Designing an antibody against the Variovorax protease inhibitor Inh

Our target is the protease inhibitor Inh from an unclassified Variovorax, possibly one domain of it: MNRMPMLCLIAFTALNCDAQTEALDGAWVAKWNAPNGTGREAKVAIKGEQGTWKMATSRMNREDPCNGNPIPFDVSKSDEGVAFAMSPSKGMAGCGQDYTLKMKKVDDKTMEGSFRDGRTFTVTRQ

We start from this antibody Fv, numbered sequentially along each chain: VH: QVQLVQSGAEVKETGESLNISCKVSGNPSLRAPTSWVRQMPGNGLEWMGRIIFYGSDTNYRPSFQGHVTISADKSTSTAYLQWRSLKASDTAMYYCARDKDPPPFEDLPFLIFAIWGQGTMVTVSS VL: EIVMTQSPLTLPVTPGAPASISCRSSQSLLINNVINALDWYLQKPGQSPQLLIYLASNRDSGVPDRFSGSGSGTDFTLKISRVEAEDVGVYYCMQSLTGADFGQGTRLEIK

Modelled complex:
């Protein structure tokens, strides 16, 4: 047998762990609606266990110092799905406290989560 | 954690000016509204108005428009409630209140008072 | 302004018994057929108000599960499945669709 199968046979549980880590790397787009129905989006980039969430800049939100800066986040997985531990506190002052976005995989290119008011957002691989 | 710390109790006379403060600690979002709520002795709660620190955007209950001024210093994350000339009917407990800092892109237009200051008692004698 | 009407205004309750408080608004608080801009607050004696329920039915963090909110449109209810001594105080509903308006309050008392 070749050398790669020998390593896999030695570390039965290690094979399962490695298979999940690379599924999220890459570029994604988050989309949702504001409460008035206006479409919103953000560019999301994930590498390993870290990522950034950058709101699309518009004339209406240009004066907000938080909209032009990426929000760093840590990625984690659980029995319930995927979580982004968002850290605005590591960015600009006045951009709010840290929070968690929870989501489930809908398919291999799409994750879906909810805000606390029940509106959904999607995060779709590019 | 975001906390609201108000200035101390005031004993004033009719016709005097007054400025009371509400400091928002803990890296608050400058886009989230901070409200003032009045409670006259033995009475219920009455929303007076709110300010969004970024841009000093104010909205008043119509009955308070022109009778008080709500302002802020965004560099210190402090909201103010001001009277140019106090009346005996201004005797009340004054609270500041705001939501927890949601994701800035949640865009909730609603006032949710998840966090309250300790209150500032204002006593106005003739 | 939206008129918020609570019932009853005084609610004496035996410890361990359930309690129910009604709140009615003068116009619908329902947005996009899913969001009701209605909150519930408790003011315990000598304390600042505290949030119990937001957007009609969502318990705030740390609020015991014996508290529940329900209703939609113009009619809302706060229920306490089993009243405890620490629940004494004045309960307020509040609309936040346009500005904010509180109900008159319901004083919950242990009898």
């Amino acid at each position: 047998m070749n050398r790669m199968p020998m390593l896999c046979l030695i570390a039965f549980t290690a094979l399962n762990c490695d298979a999940q880590t690379e599924a999220l790397d890459g570029a994604w787009v988050a989309k949702w609606n504001a409460p008035n129905g206006t479409g919103r989006e953000a560019k999301v980039a994930i590498k390993g266990e870290q990522g950034t969430w950058k709101m699309a800049t518009s004339r209406m939100n240009r004066e907000d110092p938080c909209n032009g800066n990426p929000i760093p986040f840590d990625v984690s997985k659980s029995d319930e799905g995927v979580a982004f531990a968002m850290s605005p506190s590591k960015g600009m002052a006045g951009c709010g406290q840290d929070y968690t976005l929870k989501m489930k995989k809908v398919d291999d290119k799409t994750m879906e989560g909810s805000f606390r008011d029940g509106r959904t957002f999607t995060v779709t691989r590019q | 954690q975001v906390q609201l710390v108000q200035s101390g109790a005031e004993v004033k006379e009719t016709g005097e000016s007054l400025n009371i403060s509400c400091k928002v600690s803990g890296n608050p979002s400058l886009r989230a509204p901070t409200s003032w709520v009045r409670q006259m002795p033995g009475n219920g709660l009455e929303w007076m108005g709110r300010i969004i620190f970024y841009g000093s955007d104010t909205n008043y209950r119509p009955s308070f428009q022109g009778h008080v001024t709500i302002s802020a210093d965004k560099s210190t994350s402090t909201a103010y409630l001001q009277w140019r000339s106090l009346k005996a009917s201004d005797t009340a407990m004054y609270y500041c209140a705001r939501d927890k800092d949601p994701p800035p892109f949640e865009d909730l237009p609603f006032l949710i008072f998840a966090i309250w200051g300790q209150g500032t008692m204002v006593t106005v004698s003739s | 302004e939206i008129v918020m009407t609570q019932s009853p205004l005084t609610l004496p309750v035996t410890p361990g018994a359930p309690a129910s408080i009604s709140c009615r608004s003068s116009q619908s608080l329902l947005i996009n057929n899913v969001i009701n801009a209605l909150d519930w607050y408790l003011q315990k004696p000598g304390q600042s108000p505290q949030l119990l329920i937001y957007l009609a039915s969502n318990r705030d963090s740390g609020v015991p599960d014996r508290f529940s909110g329900s209703g939609s449109g113009t009619d809302f209810t706060l229920k306490i499945s089993r009243v405890e001594a620490e629940d004494v105080g004045v309960y307020y509903c509040m609309q936040s669709l346009t500005g904010a308006d509180f109900g008159q309050g319901t004083r919950l008392e242990i009898k």

At the site, target strands supply W32, W53, M55, Y99, L101 and F115, a hydrophobic patch that meets the antibody's CDR-H3 loop. The target also offers basic R40 and R116, acidic E63, D64 and D117, and a loop stretch from G94 to Q97. All structures and binding outcomes here are computational estimates, and none has been measured.

What happens with heavy-chain P103->N/F105->L, given that the proline rests on target Y99 and the phenylalanine spans the hydrophobic patch? Predicted binding is essentially unchanged, and the starting design remains the running best. Asparagine still meets Y99, while leucine keeps the rest of the patch and the backbone hydrogen bond to target W32. An aromatic ring seems dispensable here.

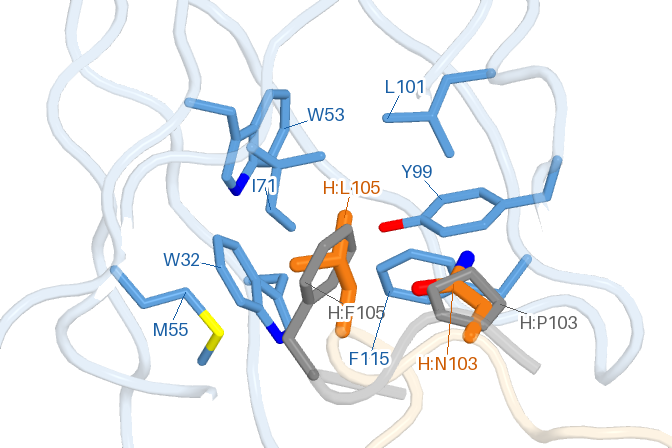
Heavy-chain P103->N/F105->L near target W32, W53 and Y99, with old side chains gray, new ones orange and target residues blue. The close-ups each come from a single predicted structure, whose polar contacts are dashed; only those that persist from model to model count as bonds in the text.

How about heavy-chain N27->F/S29->H/Y54->K/D107->A? N27 hydrogen-bonds to the target backbone at G94 and G96, S29 grazes that loop, Y54 bonds to target E63's backbone, and D107 pairs with target R40. This mutant is predicted to be severely damaging. No reliable pose emerges, so we can only suspect that losing several polar contacts together is responsible.

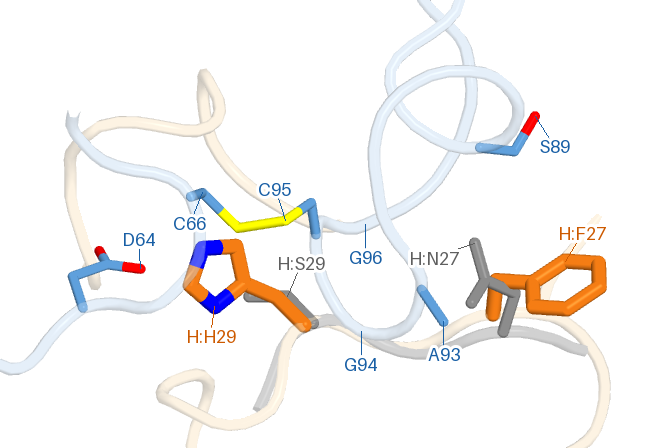
Heavy-chain N27->F/S29->H beside target G94, C95 and G96.

Would heavy-chain N27->Y/Y54->F/L108->Y fare differently? It changes the same two hydrogen-bonding residues, plus a leucine lying against target D117. Predicted binding again falls sharply, with no dependable pose. Phenylalanine lacks tyrosine's hydroxyl and the added rings need room, but we cannot single out a cause.

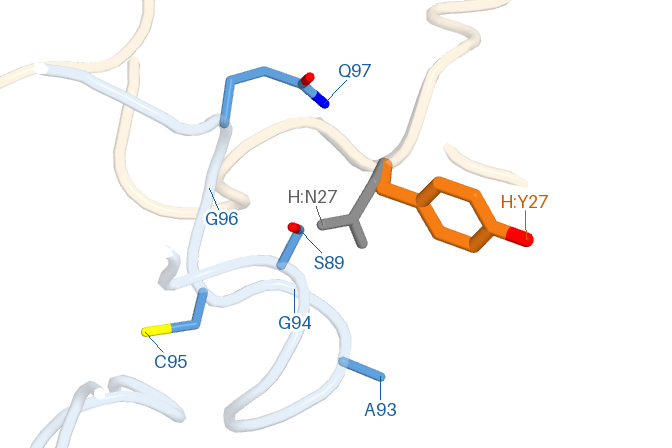
Heavy-chain N27->Y beside target G94, G96 and Q97.

What if heavy-chain G26->Y joins light-chain N32->F? The glycine skims target Q97, and the asparagine hydrogen-bonds to target P35's backbone. The pair is predicted to diminish binding. Tyrosine's backbone bonds to Q97 and phenylalanine lies against target P35 and N36, but heavy-chain P109 leaves P35. The gains apparently fail to repay that loss and the missing asparagine bond.

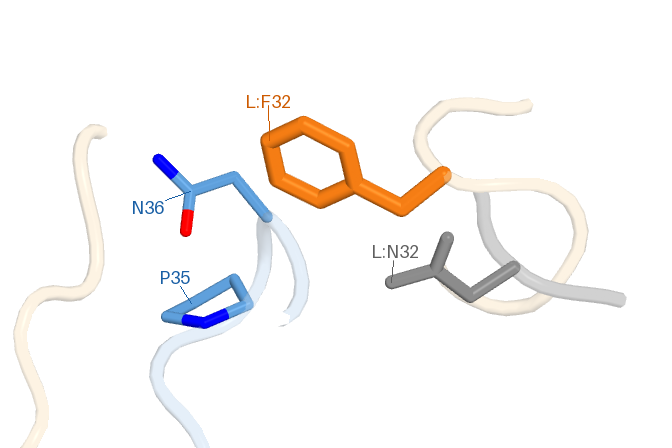
Light-chain N32->F next to target P35 and N36.

What do you expect from heavy-chain P28->D/R31->K with light-chain Y54->K? The proline brushes the target's G94 loop, the arginine forms a salt bridge with target D64, and the tyrosine leans on target R116. The prediction is a large loss of binding, and the pose is too uncertain to read. One possibility is that lysine at light-chain 54 repels R116.

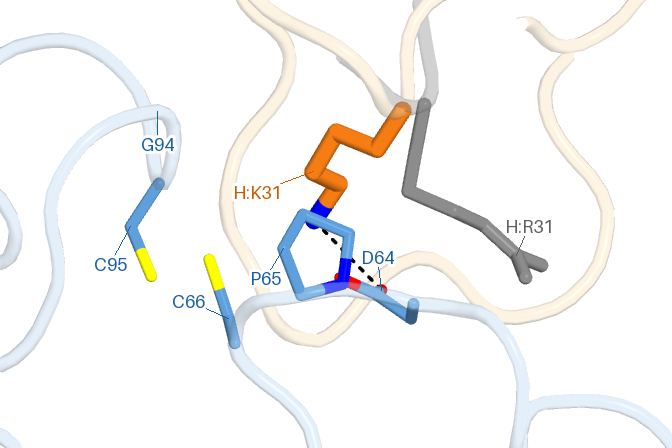
Heavy-chain R31->K near target D64 and P65.

Heavy-chain N27 and Y54 bond to target backbone, and heavy-chain L108 touches target D117, so how does N27->K/Y54->E/L108->I do? It is predicted to be damaging. The pose shifts, those bonds disappear, and heavy-chain F105 and E106 lose their backbone bonds to target W32 and R119. The new glutamate sits against target E63, where like charges probably repel.

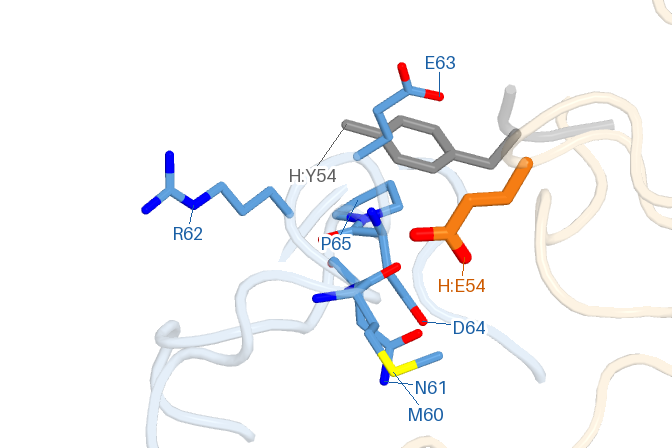
Heavy-chain Y54->E beside target E63, D64 and P65.

What about keeping the charges, with heavy-chain K100->R/D107->E? The lysine hardly reaches target R116, while the aspartate touches target A34 and pairs with R40. This mutant is predicted to boost binding and becomes the running best. Glutamate keeps the R40 salt bridge, and the new arginine has no stable target contact. Glutamate's extra methylene may ease the pairing, though the contacts do not establish why the mutant gains.

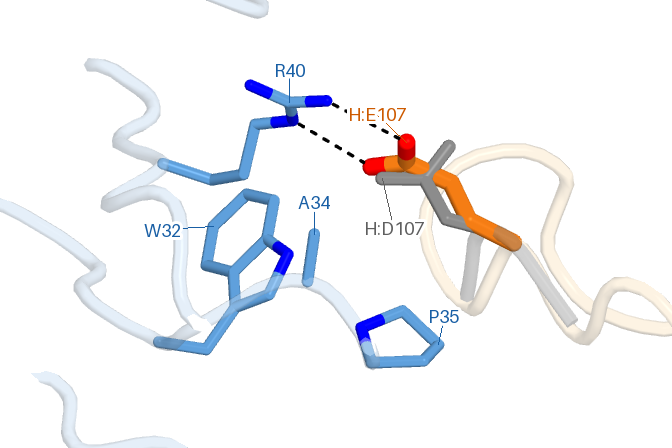
Heavy-chain D107->E with target A34, P35 and R40.

Building on that, what does heavy-chain D101->E/P103->N/F105->L/A114->S do? The aspartate lies against target G96 and Q97, the proline and phenylalanine occupy the hydrophobic patch, and the alanine has no lasting contact. The set is predicted to be advantageous, and all four replacements carry forward. Heavy-chain E101 reaches target Y99 and bonds to T100's backbone, while heavy-chain R100 and P102 engage target Q97, although two bonds to target G94 go. Since the middle two replacements were neutral earlier, the longer acid is a plausible contributor, but it is not tested alone.

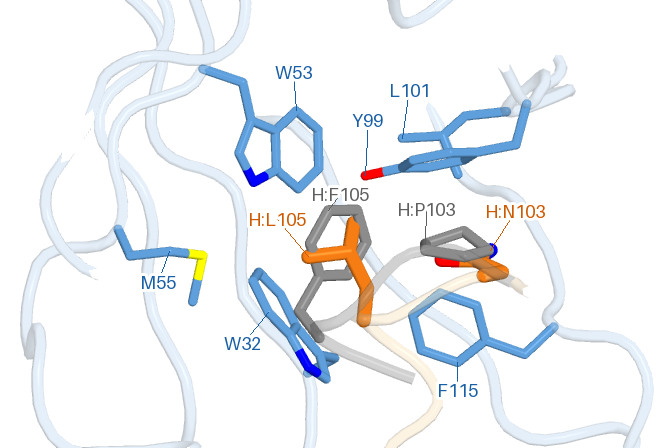
Heavy-chain P103->N/F105->L among target W32, W53, Y99 and F115.

Heavy-chain R100 now bonds through its backbone to target Q97, and light-chain Y54 still rests on target R116. What follows from heavy-chain R100->P with light-chain Y54->H? Predicted binding drops steeply. Both interactions vanish, and heavy-chain E101 and P102 lose contacts too. Proline, with its constrained backbone and missing amide hydrogen, may reshape the loop, while histidine may be too small to cover R116.

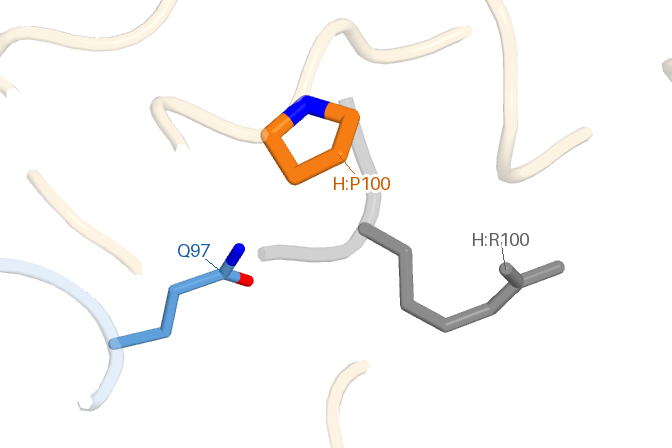
Heavy-chain R100->P near target Q97, with the old binder overlaid on the new pose.

What of heavy-chain G55->R with light-chain I31->L/A37->V, at three positions lacking any steady target contact? The combination is predicted to boost binding, making it the running best. Arginine hydrogen-bonds to target N61 and forms a salt bridge with E63. Heavy-chain N27 gains bonds to target G96 and Q97, though heavy-chain E101 loses its bond to target T100. Neither light-chain replacement engages the target, so the added charge pair is the likeliest explanation, with indirect effects still possible.

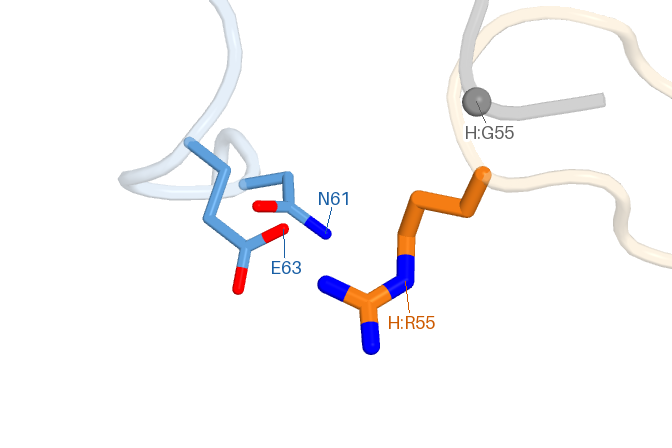
Heavy-chain G55->R beside target N61 and E63.

How would you judge heavy-chain Y54->K/D99->G with light-chain L55->P? The tyrosine covers target E63 to P65 and bonds to their loop's backbone, the aspartate pairs with target R116, and the leucine touches target D117. The mutant is predicted to be highly damaging. Lysine finds a salt bridge with target D64, but glycine and proline hold nothing. One new charge pair seems a poor exchange for everything surrendered.

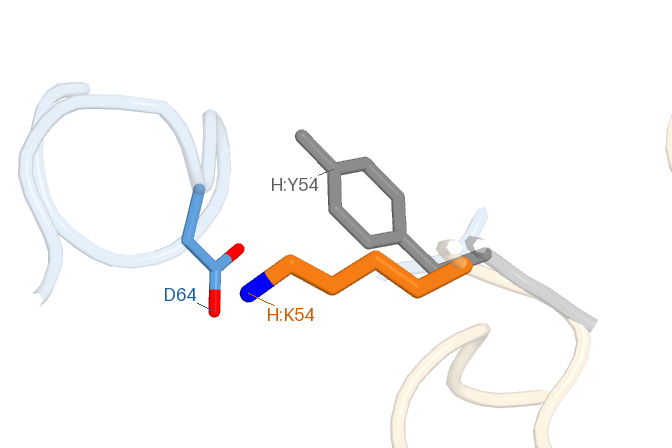
Heavy-chain Y54->K near target D64, with the old binder superimposed on the new pose.

And heavy-chain R55->I/P104->N with light-chain Y54->S/L55->F? In order, the old residues meet target N61 and E63, Y99, R116, and D117. These replacements are predicted to diminish binding. Asparagine hydrogen-bonds to Y99 and phenylalanine covers R116 and D117, but isoleucine has no stable partner and serine scarcely reaches R116. Losing the arginine and tyrosine contacts probably outweighs the additions.

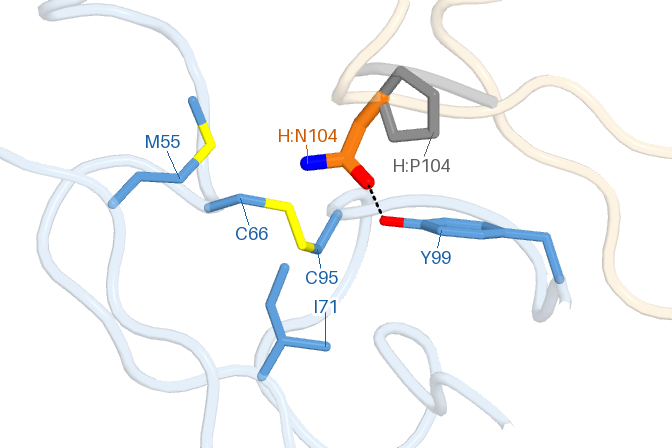
Heavy-chain P104->N near target M55, C95 and Y99.

Does it matter if we swap hydrophobic residues, with heavy-chain F110->L and light-chain I35->M? The phenylalanine only grazes target D117, while the isoleucine sits against it. Binding is predicted to diminish greatly. Methionine retains D117 and leucine has no steady contact, while heavy-chain P109 and light-chain N32 lose their holds on target P35. The local contacts hardly explain so large an effect; perhaps the old side chains support the antibody's loops.

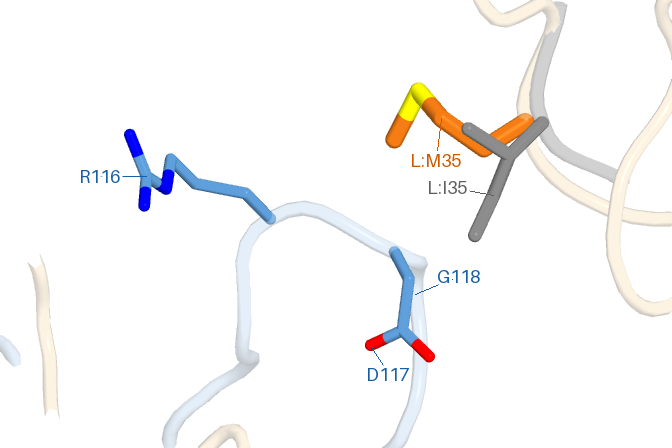
Light-chain I35->M by target R116 and D117, with the old binder overlaid on the new pose.

Where does heavy-chain Y54->G/E107->D/I112->L with light-chain T98->D take us? The tyrosine holds the target's E63 loop, the glutamate meets target P35 and R40, the isoleucine skims target R116, and the threonine has no regular partner. The predicted damage is severe. Heavy-chain D107 keeps both contacts, and little changes at the last two positions. Glycine, however, leaves the loop uncovered, and heavy-chain R55 loses its salt bridge, making tyrosine's removal the leading suspect.

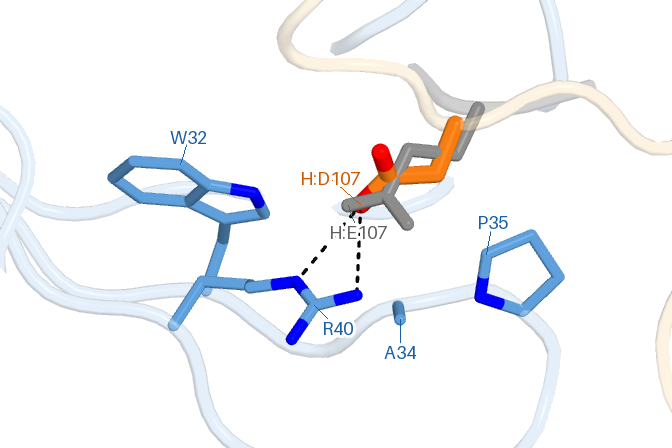
Heavy-chain E107->D with target P35 and R40.

What comes of heavy-chain P102->F/N103->W/E107->V, where the old residues touch target Q97, Y99, and P35 with R40, respectively? It is predicted to be very damaging. Phenylalanine meets target Y99 and R116, and tryptophan spreads over target W53, M55, I71 and Y99. Yet the pose moves, and the salt bridges to target R40 and E63 are lost. The rings may fit only by displacing polar contacts, and valine cannot pair with a charge.

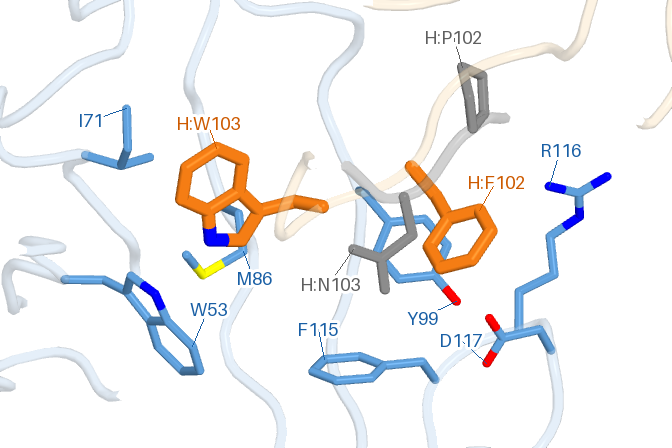
Heavy-chain P102->F/N103->W among target W53, I71, Y99 and R116.

How does heavy-chain R55->N/P102->L compare, when the arginine holds target N61 and E63 and the proline rests on target Q97? Predicted binding declines. Neither newcomer makes a firm contact, and heavy-chain L105 loses its backbone bond to target W32. Asparagine lacks arginine's reach and charge, and the proline may have helped hold CDR-H3 in shape.

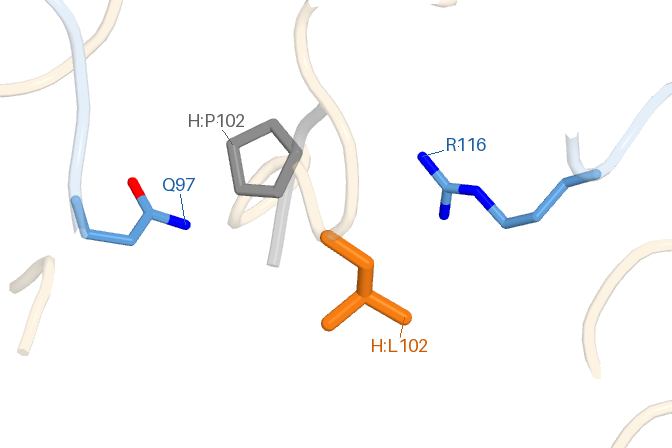
Heavy-chain P102->L near target Q97 and R116.

What would heavy-chain E101->P/I112->E do, with the glutamate lying on target Y99 and the isoleucine just brushing target R116? The pair is predicted to diminish binding substantially. Heavy-chain E112 gains a salt bridge to R116, but proline loses Y99, and hydrogen bonds to target G96, Q97 and E63 disappear as others form at G94. Either replacement could be disturbing the loop's shape.

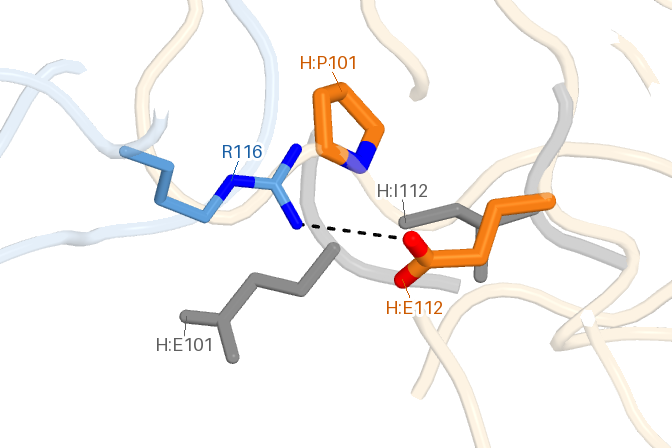
Heavy-chain E101->P/I112->E near target R116, with the old binder superimposed on the new pose.

The overall best therefore carries heavy-chain G55->R/K100->R/D101->E/P103->N/F105->L/D107->E/A114->S and light-chain I31->L/A37->V. It is predicted to bind far better than the start, with a confidently modelled interface.

Its sequence is: VH: QVQLVQSGAEVKETGESLNISCKVSGNPSLRAPTSWVRQMPGNGLEWMGRIIFYRSDTNYRPSFQGHVTISADKSTSTAYLQWRSLKASDTAMYYCARDREPNPLEELPFLIFSIWGQGTMVTVSS VL: EIVMTQSPLTLPVTPGAPASISCRSSQSLLLNNVINVLDWYLQKPGQSPQLLIYLASNRDSGVPDRFSGSGSGTDFTLKISRVEAEDVGVYYCMQSLTGADFGQGTRLEIK

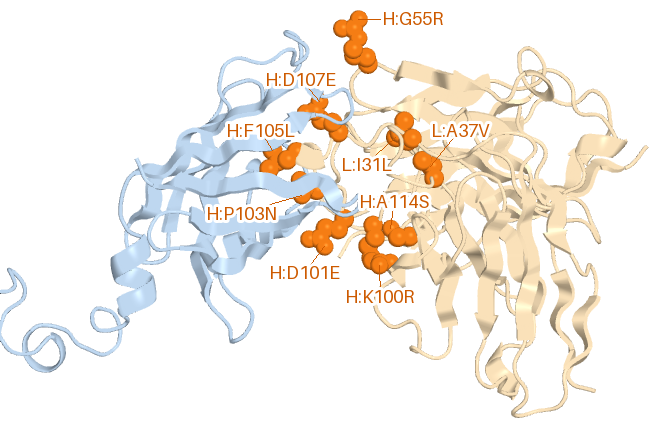
The whole final complex, with the target pale blue, the binder pale orange and side chains that differ from the start as orange spheres.

So what does this target want? The predictions favor a hydrophobic side chain at heavy-chain 105, either leucine or phenylalanine, with its backbone bonded to target W32, and heavy-chain E101, N103 and P104 gathered on target Y99. Around that core they favor complementary charges: heavy-chain D99 and E106 for target R116, heavy-chain E107 for target R40, and heavy-chain R31 and R55 for target D64 and E63. They also favor keeping Y54 on both chains, along with heavy-chain N27 and light-chain N32, whose amides bond to target backbone.

Because replacements always come in groups, these individual preferences remain inferences. Still, the predictions argue against new prolines at heavy-chain 100 or 101, against trading polar contacts for hydrophobic bulk, and against assuming that a conservative swap is harmless or that a new salt bridge repays the contacts lost around it.